Substitutions in a minibinder against a lipopolysaccharide biosynthesis protein

The target is a lipopolysaccharide biosynthesis protein (SAM-dependent methyltransferase protein).

Target sequence: MAETFEPFIARERIVGPHKFDIHIEDELGRQWYNYPNQWQSERQWWVDTIKPGATVLEVGAHQGLTTVLLALCTGPTGVVHAWEASPSNASIIARNAKLNNLFNVVVHPYAAGDKKGFLPVQDSLGSFMVLASDQDPRMSTKVEVVTLDDDYDHAKKVDFLKIDVDGADLEVILGAQKILADRPFINLELHNFLFQDATTTTKKIVDIFEALEYRFQVDGYDDKGIVDAGMSLDVAWLTSFRFAQIFCTPV

Starting binder: GILRNLYRQFLKMSEEELEKFLKYFTPIQREDLRFIYHYFRDPDSLSNEEADAKHREAVRIFLSTL

This is the structural model for those sequences.
Amino acid sequence: MAETFEPFIARERIVGPHKFDIHIEDELGRQWYNYPNQWQSERQWWVDTIKPGATVLEVGAHQGLTTVLLALCTGPTGVVHAWEASPSNASIIARNAKLNNLFNVVVHPYAAGDKKGFLPVQDSLGSFMVLASDQDPRMSTKVEVVTLDDDYDHAKKVDFLKIDVDGADLEVILGAQKILADRPFINLELHNFLFQDATTTTKKIVDIFEALEYRFQVDGYDDKGIVDAGMSLDVAWLTSFRFAQIFCTPV
Amino acid sequence: GILRNLYRQFLKMSEEELEKFLKYFTPIQREDLRFIYHYFRDPDSLSNEEADAKHREAVRIFLSTL
Repeated sequence: MAETFEPFIARERIVGPHKFDIHIEDELGRQWYNYPNQWQSERQWWVDTIKPGATVLEVGAHQGLTTVLLALCTGPTGVVHAWEASPSNASIIARNAKLNNLFNVVVHPYAAGDKKGFLPVQDSLGSFMVLASDQDPRMSTKVEVVTLDDDYDHAKKVDFLKIDVDGADLEVILGAQKILADRPFINLELHNFLFQDATTTTKKIVDIFEALEYRFQVDGYDDKGIVDAGMSLDVAWLTSFRFAQIFCTPV
Repeated sequence: GILRNLYRQFLKMSEEELEKFLKYFTPIQREDLRFIYHYFRDPDSLSNEEADAKHREAVRIFLSTL
């Protein structure tokens, strides 16, 4: 029997010039977010890159720590659209925005993919969104899957696209062709570890990005953290890491 | 993301710290998380066949917990 977690508020988290409070709702949140200094290299890149007034799309927002930071970067005249398929996480994102007096966050409680549909999920305790296959006899609910192109209303040009989804990286990109035509800055966390065929999947992503005339920066991650960095999307090199952060600057 | 953060945390946790972390999970989830913990910390001790089997099992666990 799992023990009950006692939620609390962690105050004055810091990234660069930004301070914010965050709800800590479960043990995963406590492990990941209960530190005053919330700096990571990609978070600093967001701070440096996102201008006041920007329109930001965030895919894979989890409980919204990064959503709050992105919304602080855009300021009140900008907007952050956050996709998070877990209903409990999506609710926490909204509460974190309210906690920080942010009125420029729009939460989309759907999975993002390459086609409209439904995915079976198993309800679980904790902050992970559980996606069970449709063959799993324990399936108890479904989450709606949308494409970003269909679900975003395109009222404003997209300035910044952040993708951090656990294995659906290519599918999100395939569903975002109209958004990519806006030529946003892009940050993708590439999850090589979760791809069934990492070389093929990564090559498809690389082909898409290289066709769009971007300048790239990459941080490669392995067991010891960042283990290499570069400025090219060489598929063999990218797939040598368990995770990679890819930063795309439109040229 | 979440999986990168889990990976980093599991590399830092002792087994004692892991058991305290696992109190907040169901028994089935605990078995899966213990498997992932050991897989993250010692992947290089396995033969190619063992590593491939462990990778397939880790992917299955990630998909069922995601």

All structures and outcomes here are computational predictions, and none is a laboratory measurement.

Predicted engagement of the target is essentially unchanged by the binder substitutions H55Y and S64I. Both lie in helix 4, but neither design can be placed reliably on the target, so contacts cannot be compared. The starting design remains the parent.

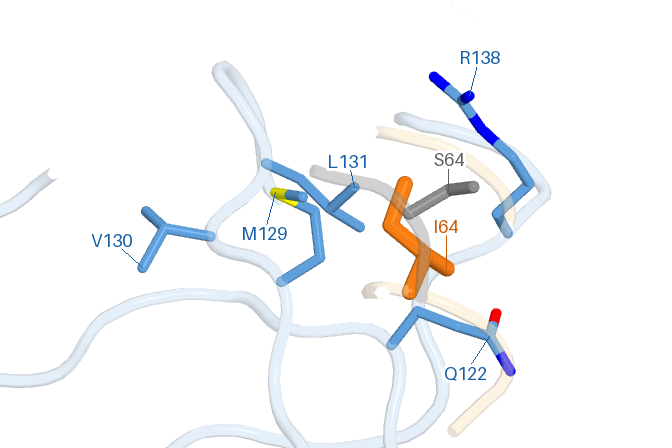
S64I near target M129, V130 and R138, with the old side chain gray, the new one orange and target residues blue. In every panel, a dashed line is a polar contact in that particular model; a bond that most other predictions lack is treated as absent in the text.

For Y24V, I28E and L66K together, the computed change in binding is a decrease. The mutant loses an aromatic ring in helix 2 and gains charges in helix 3 and at the C-terminus. Its placement is also uncertain, leaving the result unexplained.

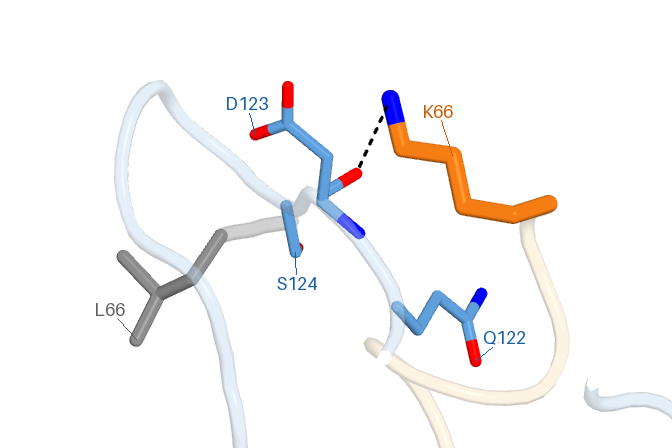
L66K near target Q122, D123 and S124, with the old binder superimposed on the new pose.

Relative to the parent, Q9M is predicted to bind better. The binder now adopts a defined pose, with M9 in helix 1 resting against target Q31. A flexible nonpolar chain may suit this surface better than a polar amide. This mutant becomes the parent.

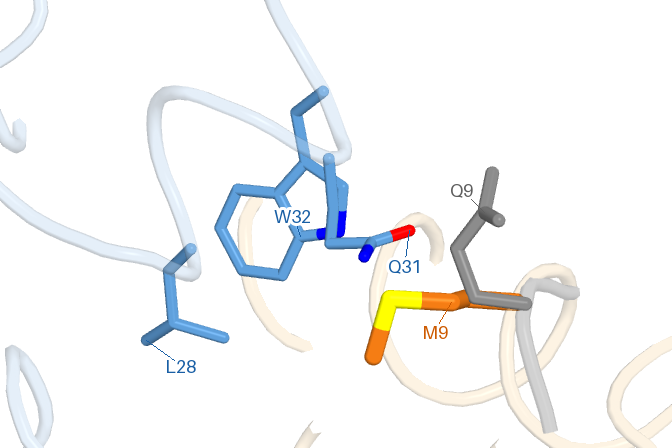
Q9M with target L28, Q31 and W32.

Introducing L3W and F21V is expected to raise binding. In helix 1, W3 keeps leucine's contacts with target F193 and L194, loses target H191 and F243, and hydrogen-bonds through its backbone to target D166. In helix 2, V21 retains target E27 and Q31 but no longer reaches L28. Binder I2 and R8 gain hydrogen bonds to target D166 and Q40, respectively. Both substitutions are kept, although their contributions cannot be separated.

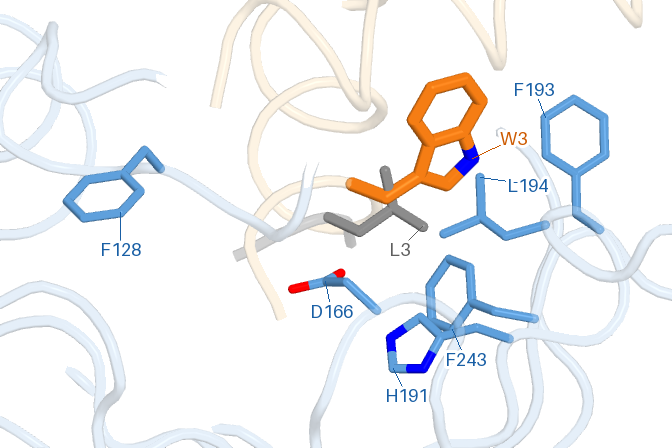
L3W with target D166, F193, L194 and F243.

Between the M9F/I28V mutant and the parent, the predicted advantage lies heavily with the parent. There, M9 fits against target L28, Q31 and W32, while I28 only grazes target R138. The mutant has no reliable pose, possibly because a rigid ring fits poorly where methionine can bend.

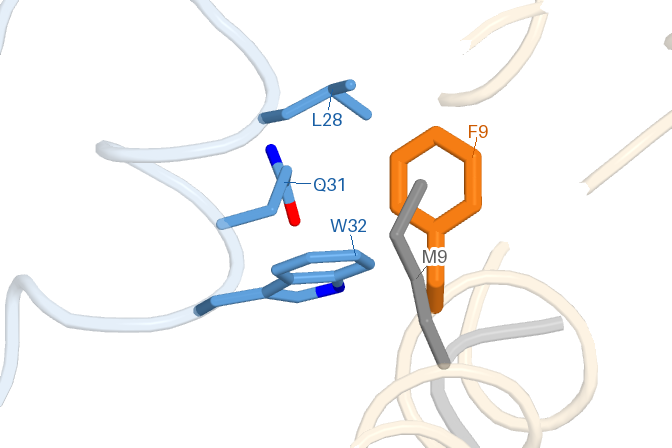
M9F with target L28, Q31 and W32.

In silico, D32L with L66N should lower affinity. L32 in helix 3 trades a salt bridge to target R138 for a glancing contact with target S124. N66 loses leucine's packing and backbone pairing with target F128 and M129, and the binder shifts. Either loss could be responsible.

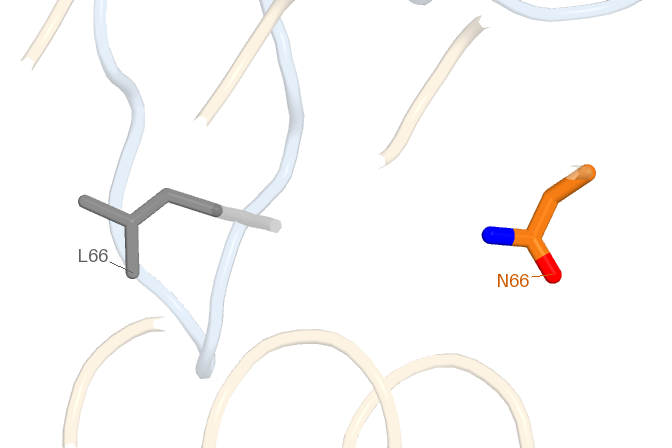
L66N, with the old binder superimposed on the new pose and no target residue close enough to draw.

With M13D and F62W, modelled engagement wanes sharply. In the parent, loop residue M13 brushes target Q31, and F62 in helix 4 lies against target D166 and L194. The mutant cannot be placed with confidence; the added charge or the larger ring may be at fault.

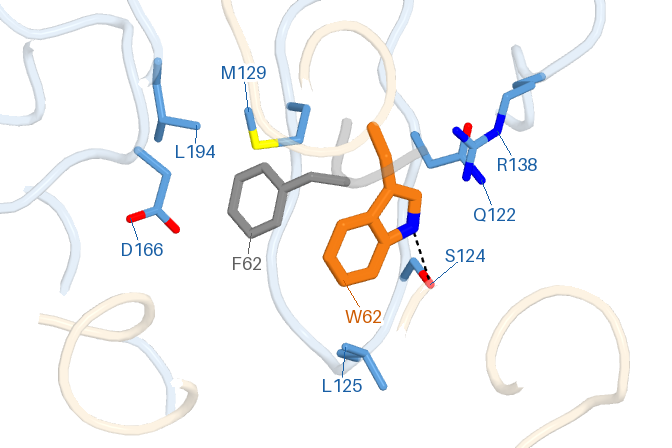
F62W with target M129, D166 and L194.

The computed effect of Q29Y is a decrease in binding. This helix 3 side chain moves from target L125 to S124 and R138, and binder R8, S64 and L66 lose hydrogen bonds to target Q40, R138 and F128, respectively. Accommodating the ring appears to cost polar contacts elsewhere.

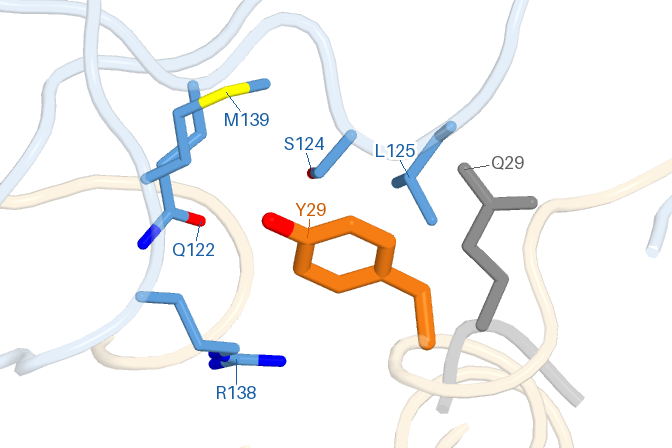
Q29Y with target S124, L125 and R138.

Compared with the parent, the R4H/F40L mutant is predicted to bind far worse. The parent's R4 in helix 1 forms salt bridges with target E42 and E189, whereas F40 in helix 3 scarcely reaches target R242. A shorter, mostly neutral histidine is unlikely to replace those bridges, which may explain why no clear pose remains.

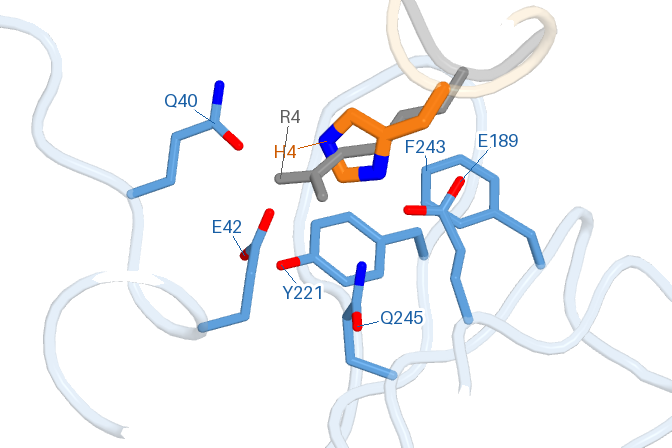
R4H with target E42, E189 and F243.

Introducing Y24H and T65W lowers predicted binding. Y24 lies across target E3, T4, F5 and E27 and hydrogen-bonds to target R30; H24 retains only E27. In helix 4, W65 adds target S124 to threonine's contact with L125. The smaller ring's reduced reach at position 24 is a plausible cause.

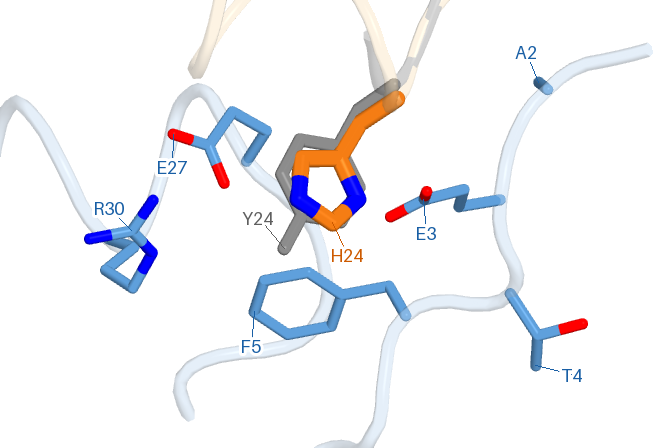
Y24H with target E3, F5, E27 and R30.

Between the Y7H/L46Y/H55V mutant and the parent, the predicted advantage goes to the mutant. H7 in helix 1 preserves tyrosine's hydrogen bond to the backbone of target D223 and exchanges contact with target D222 for F243. Loop position 46 makes no lasting contact before or after, and V55 gives up histidine's packing and hydrogen bond with target F193. The binder shifts, bringing R4 against target Y221 and L11 against target K224, while I2 and W3 lose their backbone bonds to target D166. No single contact explains the gain, and all three substitutions carry forward.

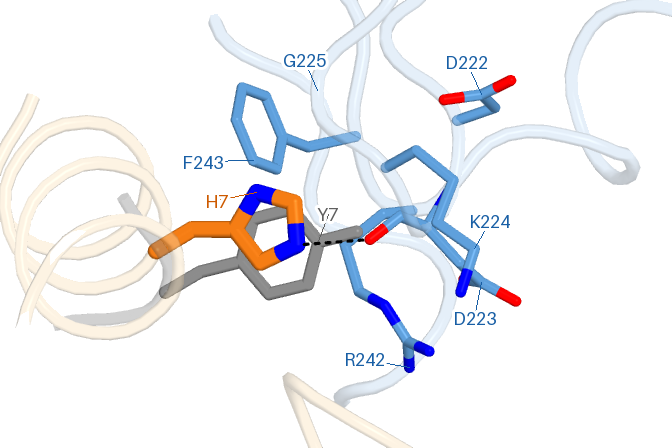
Y7H with target D222, D223, R242 and F243.

In silico, W3M with V21F should raise affinity. M3 keeps contact with target D166 and F193, reaches F243 and recovers the backbone hydrogen bond to D166. F21 restores the starting residue and its contact with target L28. Elsewhere, binder S64 pairs with the backbone of target M129. Either side chain may improve the nonpolar fit, and this mutant becomes the parent.

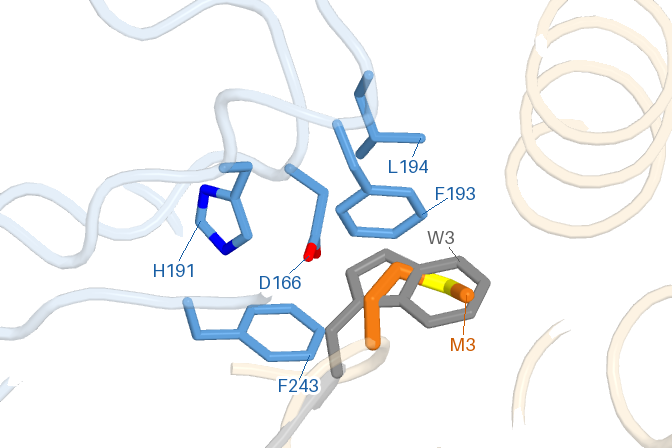
W3M with target D166, F193 and F243.

With N5I, F21Y and K23R, predicted engagement falls steeply. In the parent, N5 in helix 1 touches target W32, F21 covers target E27, L28 and Q31, and K23 in helix 2 pairs backbones with target E3. The mutant's placement is unreliable, so the loss cannot be traced to one substitution.

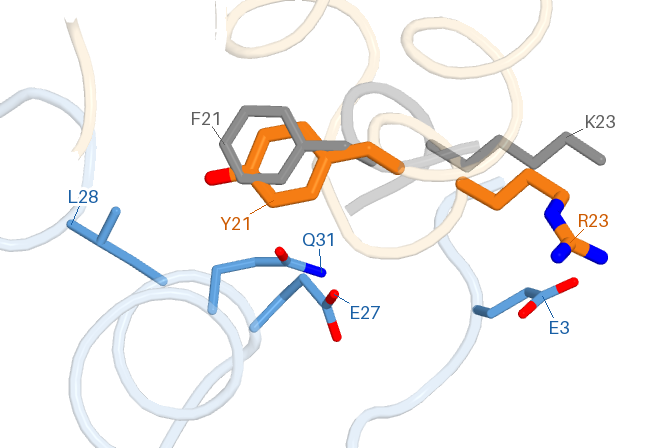
F21Y and K23R with target E3, E27, L28 and Q31.

For M3R, Y39R and F40W, the computed change in binding is a large decrease. R3 forms a salt bridge with target D166 but loses methionine's contacts with target F193 and F243. In helix 3, R39 loses tyrosine's faint contacts, and W40 keeps target F193 but not R242. The new charge pair apparently cannot offset the lost packing and the broken hydrogen bond between binder H7 and target D223.

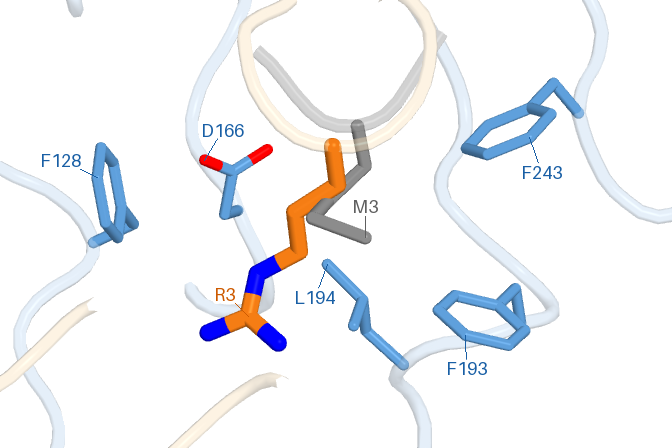
M3R with target D166, F193, L194 and F243.

Relative to the parent, the R4Y/Y24E mutant is expected to bind much worse. It removes both the positive charge paired with target E42 and the ring that covers target E3, F5 and E27, and no dependable pose remains. Binder E24 may also be repelled by those nearby glutamates.

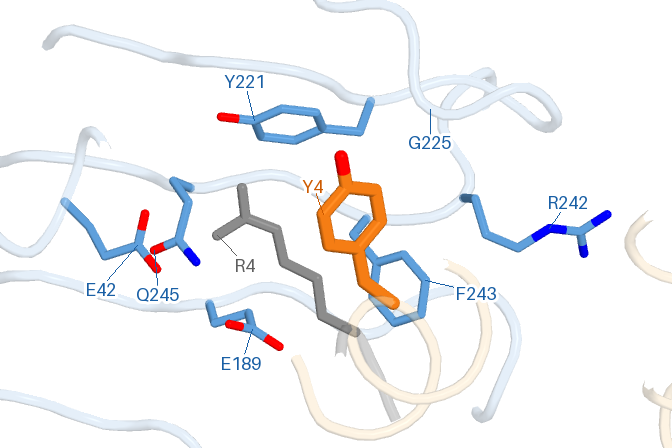
R4Y with target E42, E189 and Y221, with the mutant superimposed on the parent's pose.

Introducing Y24V and V55A is predicted to lower binding. Like histidine earlier, V24 reaches only target E27 and lacks the hydrogen bond to target R30. A55 loses just a marginal contact with target F193, making position 24 the likelier cause.

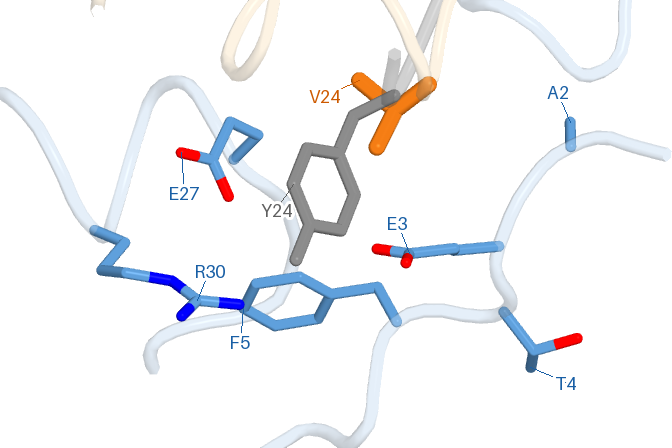
Y24V with target E3, F5, E27 and R30.

Between L63K and the parent, the modelled advantage lies strongly with the parent. L63 in helix 4 rests against target D166, yet lysine forms no stable contact with that acid or any other target residue. The binder shifts, and H7 and L11 lose their interactions with target D223 and K224. Leucine probably helps hold the binder in position.

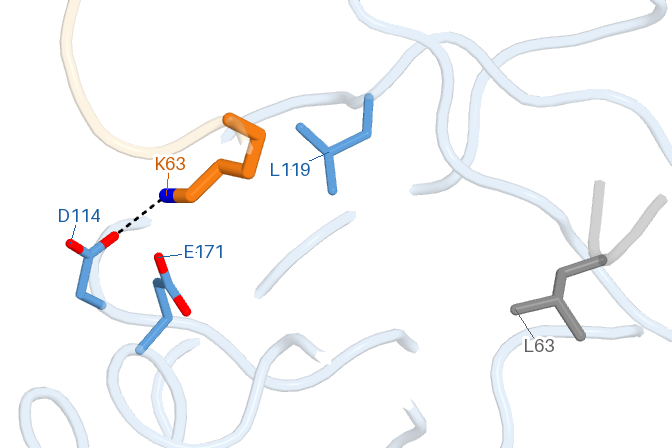
L63K near target D114, L119 and E171, with the old binder superimposed on the new pose.

In silico, M13I with S64E should lower affinity substantially. I13 loses only a faint contact with target Q31. E64 loses serine's backbone pairing with target M129 and its contact with V130, while binder T65 unpairs from target F128. A longer, charged side chain may keep this segment from lying along the target strand.

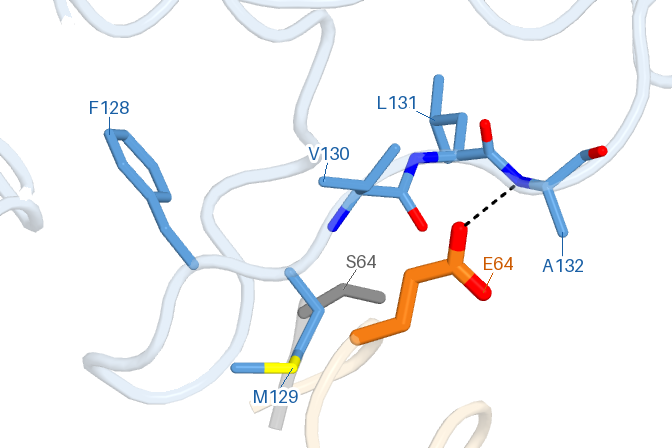
S64E with target F128, M129 and V130.

The best design is the W3M/V21F mutant, which differs from the start by L3M, Y7H, Q9M, L46Y and H55V. It is predicted to bind far better than the starting design, with a confidently modelled interface.

Final binder: GIMRNLHRMFLKMSEEELEKFLKYFTPIQREDLRFIYHYFRDPDSYSNEEADAKVREAVRIFLSTL

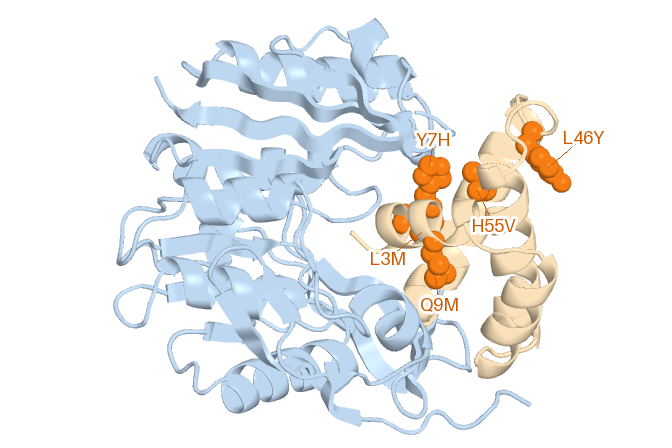
The final complex, with the target pale blue, the binder pale orange and side chains that differ from the start as orange spheres.

The predictions favor a binder anchored by helix 1. Position 3 suits a nonpolar side chain, here methionine, against target F193 and F243, and position 4 an arginine paired with target E42. Histidine at position 7 keeps a hydrogen bond to the backbone of target D223. Methionine at position 9, beside target Q31, is the only gain isolated by a single substitution.

Beyond that helix, the favored design places F21 against target L28, Y24 across target F5 and E27 with a hydrogen bond to R30, and L63 against target D166. A small S64 and a nonpolar L66 accompany backbone pairing with the target strand at F128 and M129.

The predictions argue directly against lysine at binder position 63 and tyrosine at 29. Evidence from combined substitutions also discourages replacing R4 or Y24, enlarging the side chains at 9 or 62, and adding charge at 3 or 64. A nearby acid on the target is not by itself a reason to trade nonpolar packing for a positive charge.